Interviewer: The target is a DUF4351 domain-containing protein from Cyanophyceae: MKESVIYQEIKEEGRQEGEANLVLRQLNRRIGEISAELSANIQSLSLENLENLGEALLDFQSVEDLEQWLENERF

The starting antibody Fv, numbered sequentially along each chain, is: VH: EVQLVESGGGLVQPGGSLRLSCAASGFTITDLLIHWVRQAPGKGLEWVGWIDAEKDKTDYADSVKGRFTISADTSKNTAYLQMNSLRAEDTAVYYCARGNRRPDYWGQGTLVTVSS VL: DIQMTQSPSSLSASVGDRVTITCRASQDISSLLAWYQQKPGKAPKLLIYSASNLESGVPSRFSGSGSGTDFTLTISSLQPEDFATYYCQQTLTSPPTFGQGTKVEIK

In silico complex, binder last:
Amino acid sequence: MKESVIYQEIKEEGRQEGEANLVLRQLNRRIGEISAELSANIQSLSLENLENLGEALLDFQSVEDLEQWLENERF
Amino acid sequence: EVQLVESGGGLVQPGGSLRLSCAASGFTITDLLIHWVRQAPGKGLEWVGWIDAEKDKTDYADSVKGRFTISADTSKNTAYLQMNSLRAEDTAVYYCARGNRRPDYWGQGTLVTVSS
Amino acid sequence: DIQMTQSPSSLSASVGDRVTITCRASQDISSLLAWYQQKPGKAPKLLIYSASNLESGVPSRFSGSGSGTDFTLTISSLQPEDFATYYCQQTLTSPPTFGQGTKVEIK
Repeated sequence: MKESVIYQEIKEEGRQEGEANLVLRQLNRRIGEISAELSANIQSLSLENLENLGEALLDFQSVEDLEQWLENERF
Repeated sequence: EVQLVESGGGLVQPGGSLRLSCAASGFTITDLLIHWVRQAPGKGLEWVGWIDAEKDKTDYADSVKGRFTISADTSKNTAYLQMNSLRAEDTAVYYCARGNRRPDYWGQGTLVTVSS
Repeated sequence: DIQMTQSPSSLSASVGDRVTITCRASQDISSLLAWYQQKPGKAPKLLIYSASNLESGVPSRFSGSGSGTDFTLTISSLQPEDFATYYCQQTLTSPPTFGQGTKVEIK
């Protein structure tokens, strides 16, 4: 078993979870509470997409902005 | 400008294989997802799968999972749909389309007929 | 998978009529819903994204509304070029499934 491969996988999962939680808190403050379905979708985004969302949400004014952003992004 | 050109359709017997091509121009296929969507004669649209050529990821409809494989050759700016173990119900016009979560530009389609 | 059900399956209408097509999702998809128009022998064309936003170049007689599970496409005054089949598609999760289509025919 390659320890470094397993370690990097766990580290990336922790970073992804942490970034998703931060982004969700920022969204809540910026545009208010979002649905469980949108929250789950955001929690499944890649690190790259979460970082892009973190930058984009600074310009959001409503949940519709989030929905349009998601539709223009990858799954 | 933007173009998607499907090719490789034709007549094939059940159990056979066929590879479709989707040649893109006016954009780079790593910029967004490439989708395959099919439409059986007289029927509605059925999503088949997508490829993220940048991240080397794919997803497939349950009806084709295990039989169809989507791939890309970025040096040719072309996506492919490899169809194996073909069945009569796979008879359709096959479209490729670009777009992340939704297709926003579609090719003209290529017909695949699976018949004895 | 999220199932998308359109209603009606077909309808007959005259030029100038107001046409309404509905789409229901099997679960909440927020506003992540697209509408497409397809004419015989042609590829589908995107009309509306995010439930209510018109794609560039689409005539203003087309409009979309809804959020959650129930969505509507409206053509305020049907034109001859609008006789076609219309599809909804959910864009929240993969697989991004289509409805079965609604055919709009000449009365």

Designer: All structures and binding outcomes here are computational predictions, and none has been measured.

Interviewer: Round one changes heavy asparagine 100 to glutamine and light leucine 32 to arginine. What happens?

Designer: It scores below the starting design, which remains the working design. In CDR-H3, the longer Gln100 loses a hydrogen bond to target Asn72's backbone and contact with target Arg74. In CDR-L1, Arg32 trades target Glu67 for Leu70. Either mutation could be responsible.

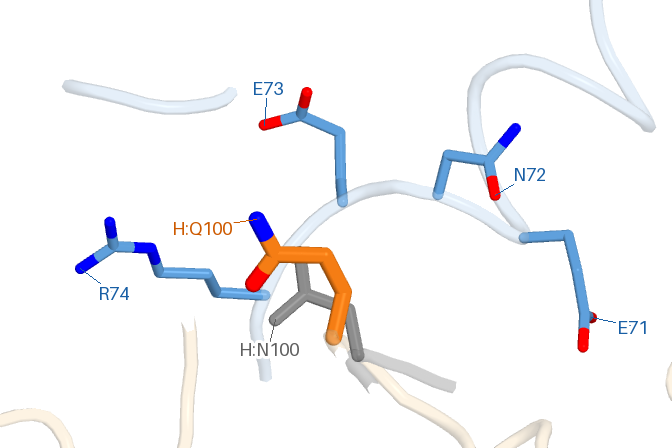
Heavy asparagine 100 to glutamine near target Asn72 and Arg74, with the old side chain gray, the new orange and target residues blue. The close-ups each come from a single predicted structure, whose polar contacts are dashed; the discussion ignores those that don't recur across predictions.

Interviewer: And heavy arginine 101 to phenylalanine, with light serine 50 to threonine?

Designer: That scores far below the working design. Heavy Arg101 hydrogen-bonds to target Asn41 and the backbone of target Leu70, while light Ser50 bonds to target Glu71. The variant has no reliable pose, so its contacts are unknown.

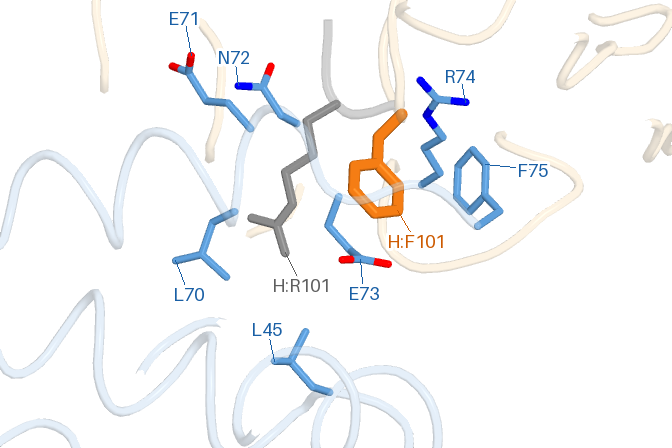
Heavy arginine 101 to phenylalanine near target Leu70, Glu71 and Phe75.

Interviewer: What about heavy aspartate 52 to glutamate?

Designer: The score is level, so Asp52 stays. Both acids form a salt bridge from CDR-H2 to target Arg74, suggesting room for an extra carbon.

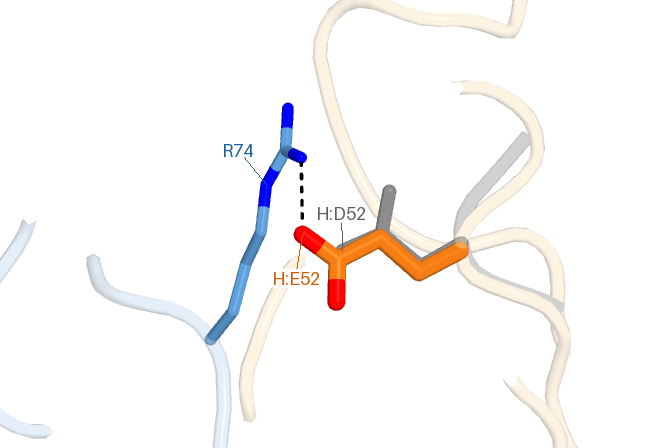
Heavy aspartate 52 to glutamate beside target Arg74.

Interviewer: Next comes heavy arginine 102 to asparagine.

Designer: It scores below the working design. Arg102 makes a salt bridge with target Glu71 and a hydrogen bond to target Asn72. Short, neutral Asn102 only grazes that glutamate, and light Ser50 loses its bonds to it too. Reach and positive charge probably both matter.

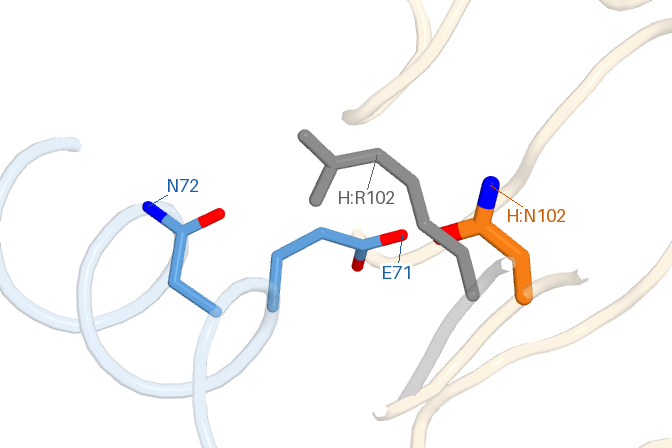
Heavy arginine 102 to asparagine beside target Glu71 and Asn72.

Interviewer: How does heavy arginine 101 to aspartate fare?

Designer: Its score falls far below the working design's, and no dependable pose emerges. Aspartate lacks arginine's length and hydrogen-bond donors, and its charge may be unwelcome near target Glu71 and Glu73.

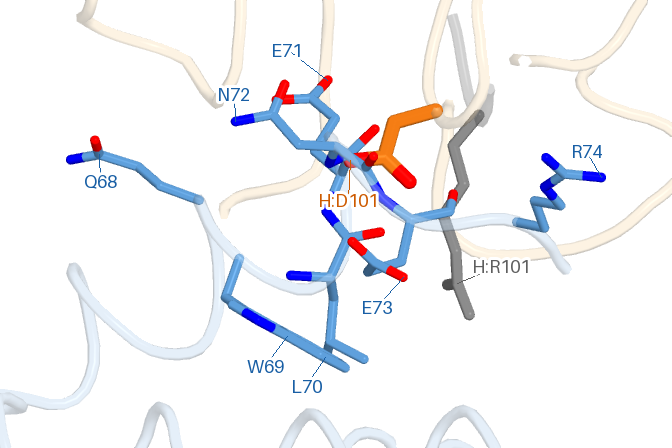
Heavy arginine 101 to aspartate, laid onto the earlier pose, near target Leu70, Glu71 and Glu73.

Interviewer: And light asparagine 53 to leucine?

Designer: It scores about the same and is not kept. Asn53, in CDR-L2, hardly reaches target Gln68. Leucine rests against it, but nonpolar contact with this polar residue seems to add little.

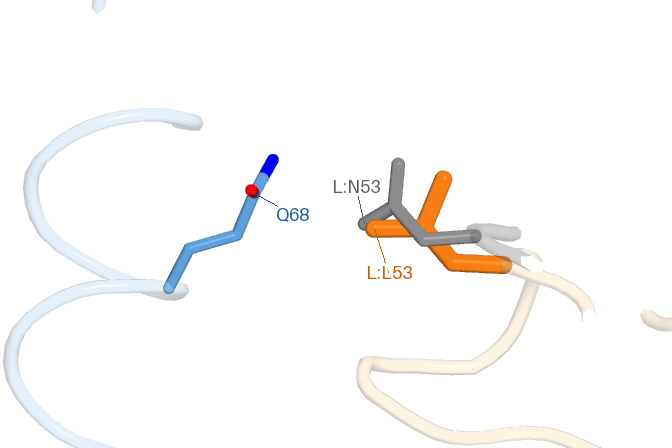
Light asparagine 53 to leucine beside target Gln68.

Interviewer: Round seven combines heavy aspartate 52 to isoleucine, heavy lysine 55 to arginine and light threonine 91 to aspartate.

Designer: The score matches the working design, which stays. The pose differs, though. Heavy Ile52 leaves target Arg74 for Glu37, and heavy position 55 switches its salt bridge from target Glu48 to Glu37. Light Asp91 loses threonine's bond to target Glu71 and finds no stable partner. This says little about each mutation in the original pose.

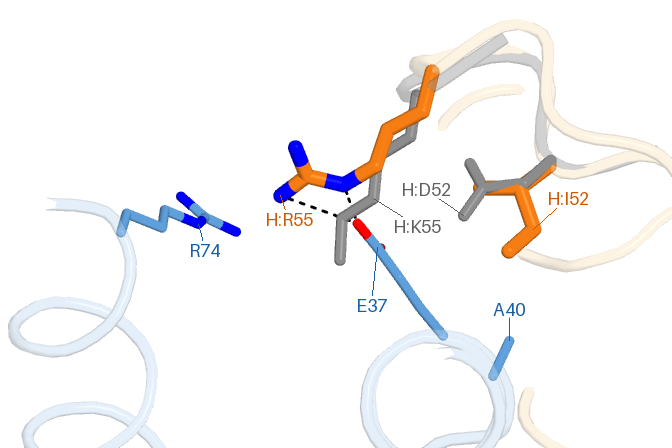
Heavy lysine 55 to arginine and aspartate 52 to isoleucine, with the old binder laid onto the new pose, near target Glu37 and Arg74.

Interviewer: What about light tyrosine 49 to glutamine with light asparagine 53 to arginine?

Designer: The pair scores above the working design and replaces it. Arg53 lies against target Gln68 and hydrogen-bonds to it, which leucine could not do. Framework Gln49, like the tyrosine, only brushes the target. The new bond may help, but neither mutation is tested alone.

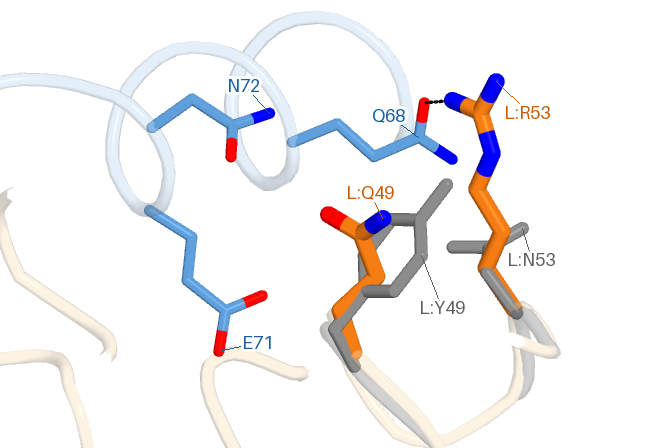
Light asparagine 53 to arginine and tyrosine 49 to glutamine near target Gln68, Glu71 and Asn72.

Interviewer: Then heavy aspartate 52 to methionine, plus light leucine 33 to alanine?

Designer: Together they score below the working design. Met52 still touches target Arg74 but cannot form the salt bridge, and the backbone bonds from heavy Thr30 and Asp31 to that arginine disappear. This pose may need the acid, although light position 33, scarcely touching the target either way, could contribute by altering its loop.

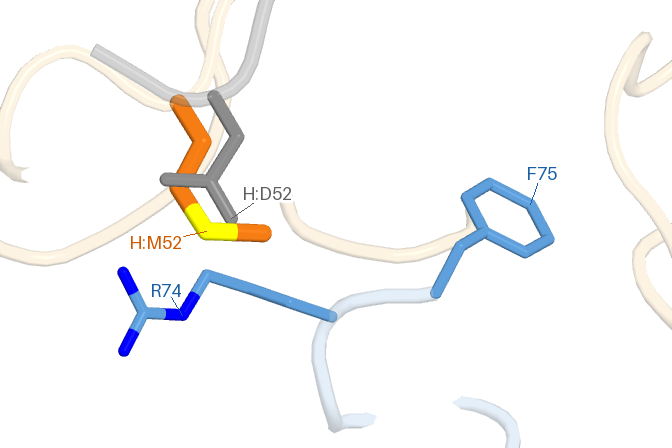
Heavy aspartate 52 to methionine near target Arg74 and Phe75.

Interviewer: And light serine 94 to asparagine?

Designer: The score holds steady, so serine remains. Both small polar residues sit against target Phe75 from CDR-L3, and the amide adds no hydrogen bond to the target.

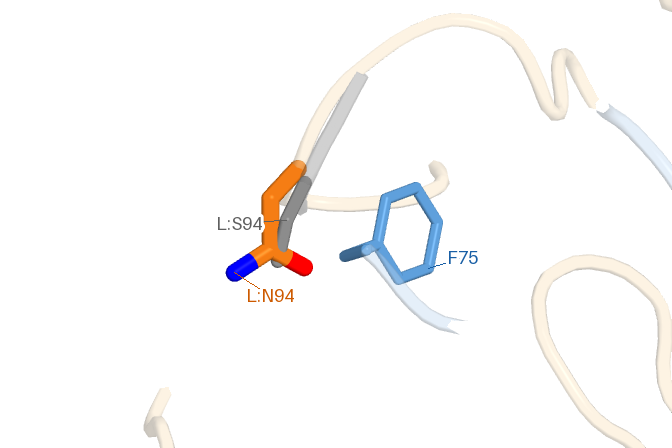
Light serine 94 to asparagine beside target Phe75.

Interviewer: What does light threonine 91 to tyrosine do?

Designer: It scores below the working design. Tyrosine still touches target Glu71 but loses threonine's hydrogen bond. Light Arg53 gains a salt bridge to that glutamate, yet heavy Arg101 loses bonds to the backbone of target Glu73 and Arg74. The ring may crowd CDR-H3.

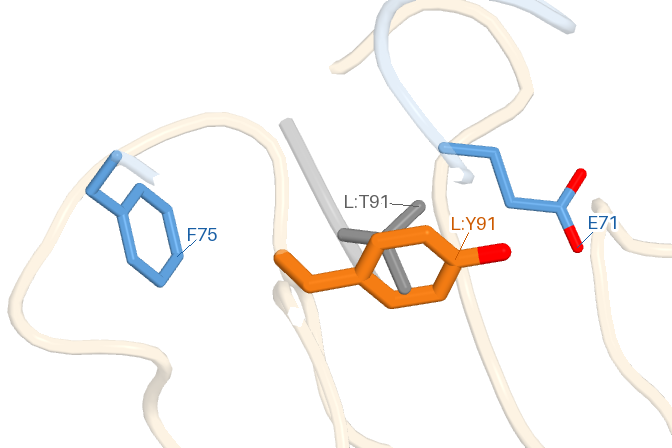
Light threonine 91 to tyrosine near target Glu71 and Phe75.

Interviewer: Round twelve has three heavy mutations: threonine 30 to tyrosine, leucine 32 to glycine and lysine 55 to arginine.

Designer: This scores above the working design, and all three carry forward. Arg55 keeps lysine's salt bridge to target Glu48, adds a hydrogen bond to target Asn49 and leans on target Arg74 despite their like charges. In CDR-H1, position 30 keeps its backbone bond to that arginine, and position 32 remains marginal. Arginine's broader, bond-rich tip is a plausible but unproven explanation.

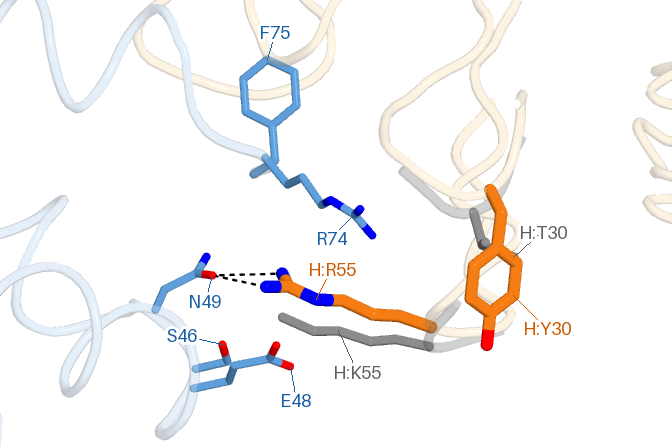
Heavy lysine 55 to arginine and threonine 30 to tyrosine near target Glu48, Asn49 and Arg74.

Interviewer: What about heavy leucine 33 to isoleucine, arginine 101 to lysine and arginine 102 to isoleucine?

Designer: That combination scores far below the working design. Lys101 keeps the charge but none of arginine's hydrogen bonds to the target. Ile102 loses the bonds to target Glu71 and Asn72, and Ile33 shifts from target Phe75 to Arg74. The lost polar contacts probably matter, though the mutations' shares can't be separated.

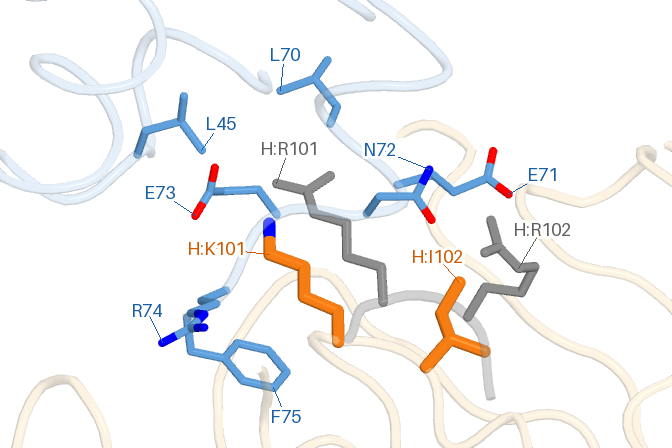
Heavy arginine 101 to lysine and arginine 102 to isoleucine near target Leu70 through Phe75.

Interviewer: And reverting heavy tyrosine 30 to threonine?

Designer: It scores about even, so tyrosine stays. Either residue bonds to target Arg74 through its backbone. Round twelve's gain therefore probably comes from heavy Arg55, heavy Gly32 or both.

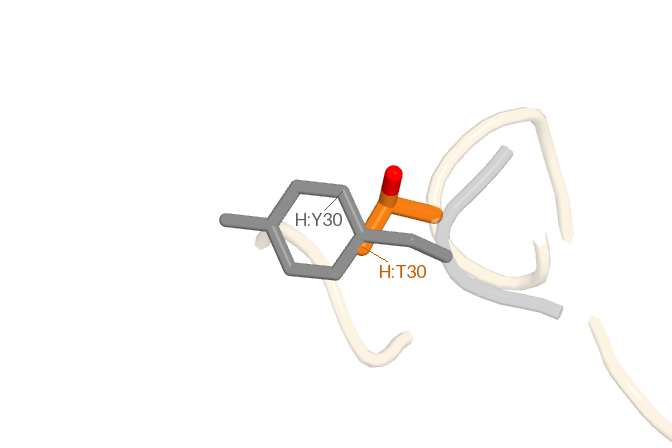
Heavy tyrosine 30 to threonine, with no target residue close enough to draw.

Interviewer: How about heavy arginine 101 to phenylalanine by itself?

Designer: It scores far below the working design, again without a trustworthy pose, so this mutation alone is enough for a large drop. A ring cannot reproduce arginine's bonds to target Asn41 and the backbone of target Leu70 and Arg74.

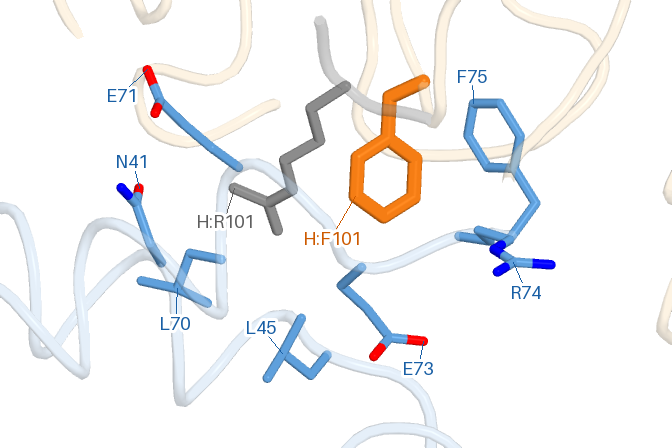
Heavy arginine 101 to phenylalanine near target Asn41, Leu70 and Arg74.

Interviewer: And light aspartate 28 to alanine?

Designer: That scores above the working design and is kept. Both residues touch target Glu37 from CDR-L1, so removing the negative charge probably eases repulsion. Nearby, light Ser30 exchanges its hydrogen bond to target Ser35 for bonds to target Glu37 and Glu67.

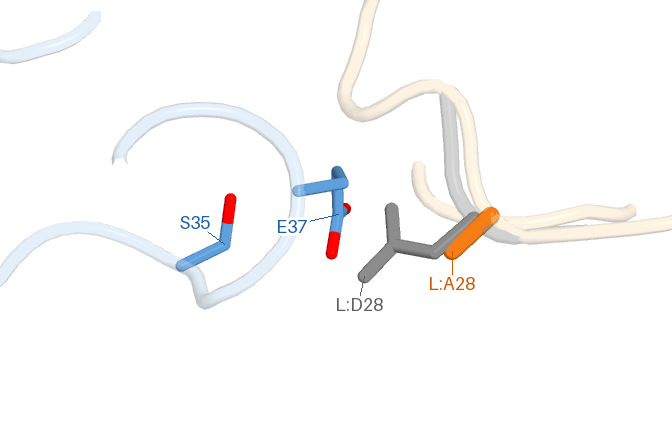
Light aspartate 28 to alanine near target Ser35 and Glu37.

Interviewer: Which design is best overall?

Designer: The one carrying heavy Tyr30, Gly32 and Arg55 with light Ala28, Gln49 and Arg53. It scores far above the start, with a confidently predicted interface, although light Arg53 now touches target Gln68 without the hydrogen bond.

Its sequence is: VH: EVQLVESGGGLVQPGGSLRLSCAASGFTIYDGLIHWVRQAPGKGLEWVGWIDAERDKTDYADSVKGRFTISADTSKNTAYLQMNSLRAEDTAVYYCARGNRRPDYWGQGTLVTVSS VL: DIQMTQSPSSLSASVGDRVTITCRASQAISSLLAWYQQKPGKAPKLLIQSASRLESGVPSRFSGSGSGTDFTLTISSLQPEDFATYYCQQTLTSPPTFGQGTKVEIK

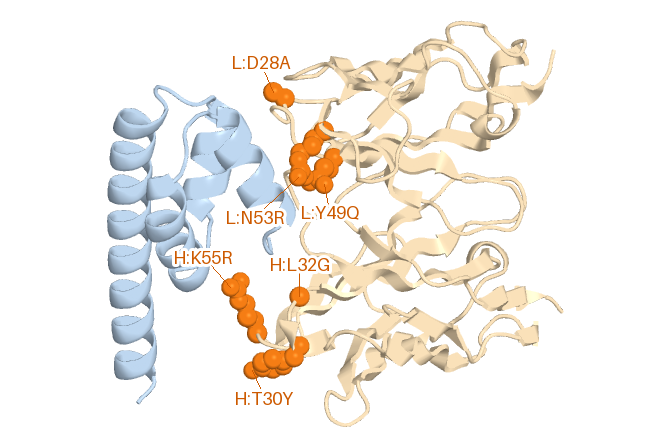
The final complex, with the target pale blue, the binder pale orange and side chains that differ from the start as orange spheres.

Interviewer: What does this target want from a binder?

Designer: The predictions favor a grip on target residues Leu70 through Phe75, centered on heavy Arg101's hydrogen bonds. Target Glu71 suits a long cation at heavy 102 and small hydroxyl residues at light 50 and 91. Target Arg74 is met by acids at heavy 52 and 54, while target Phe75 rests against nonpolar heavy Leu33, heavy Trp50 and light Pro96.

At the edges, the predictions favor a small neutral residue at light 28. Arginines at heavy 55 and light 53 also look useful, though each improves the score only alongside other mutations. Avoid replacing either CDR-H3 arginine, putting a bulky ring at light 91, or setting an acid at light 28 against target Glu37.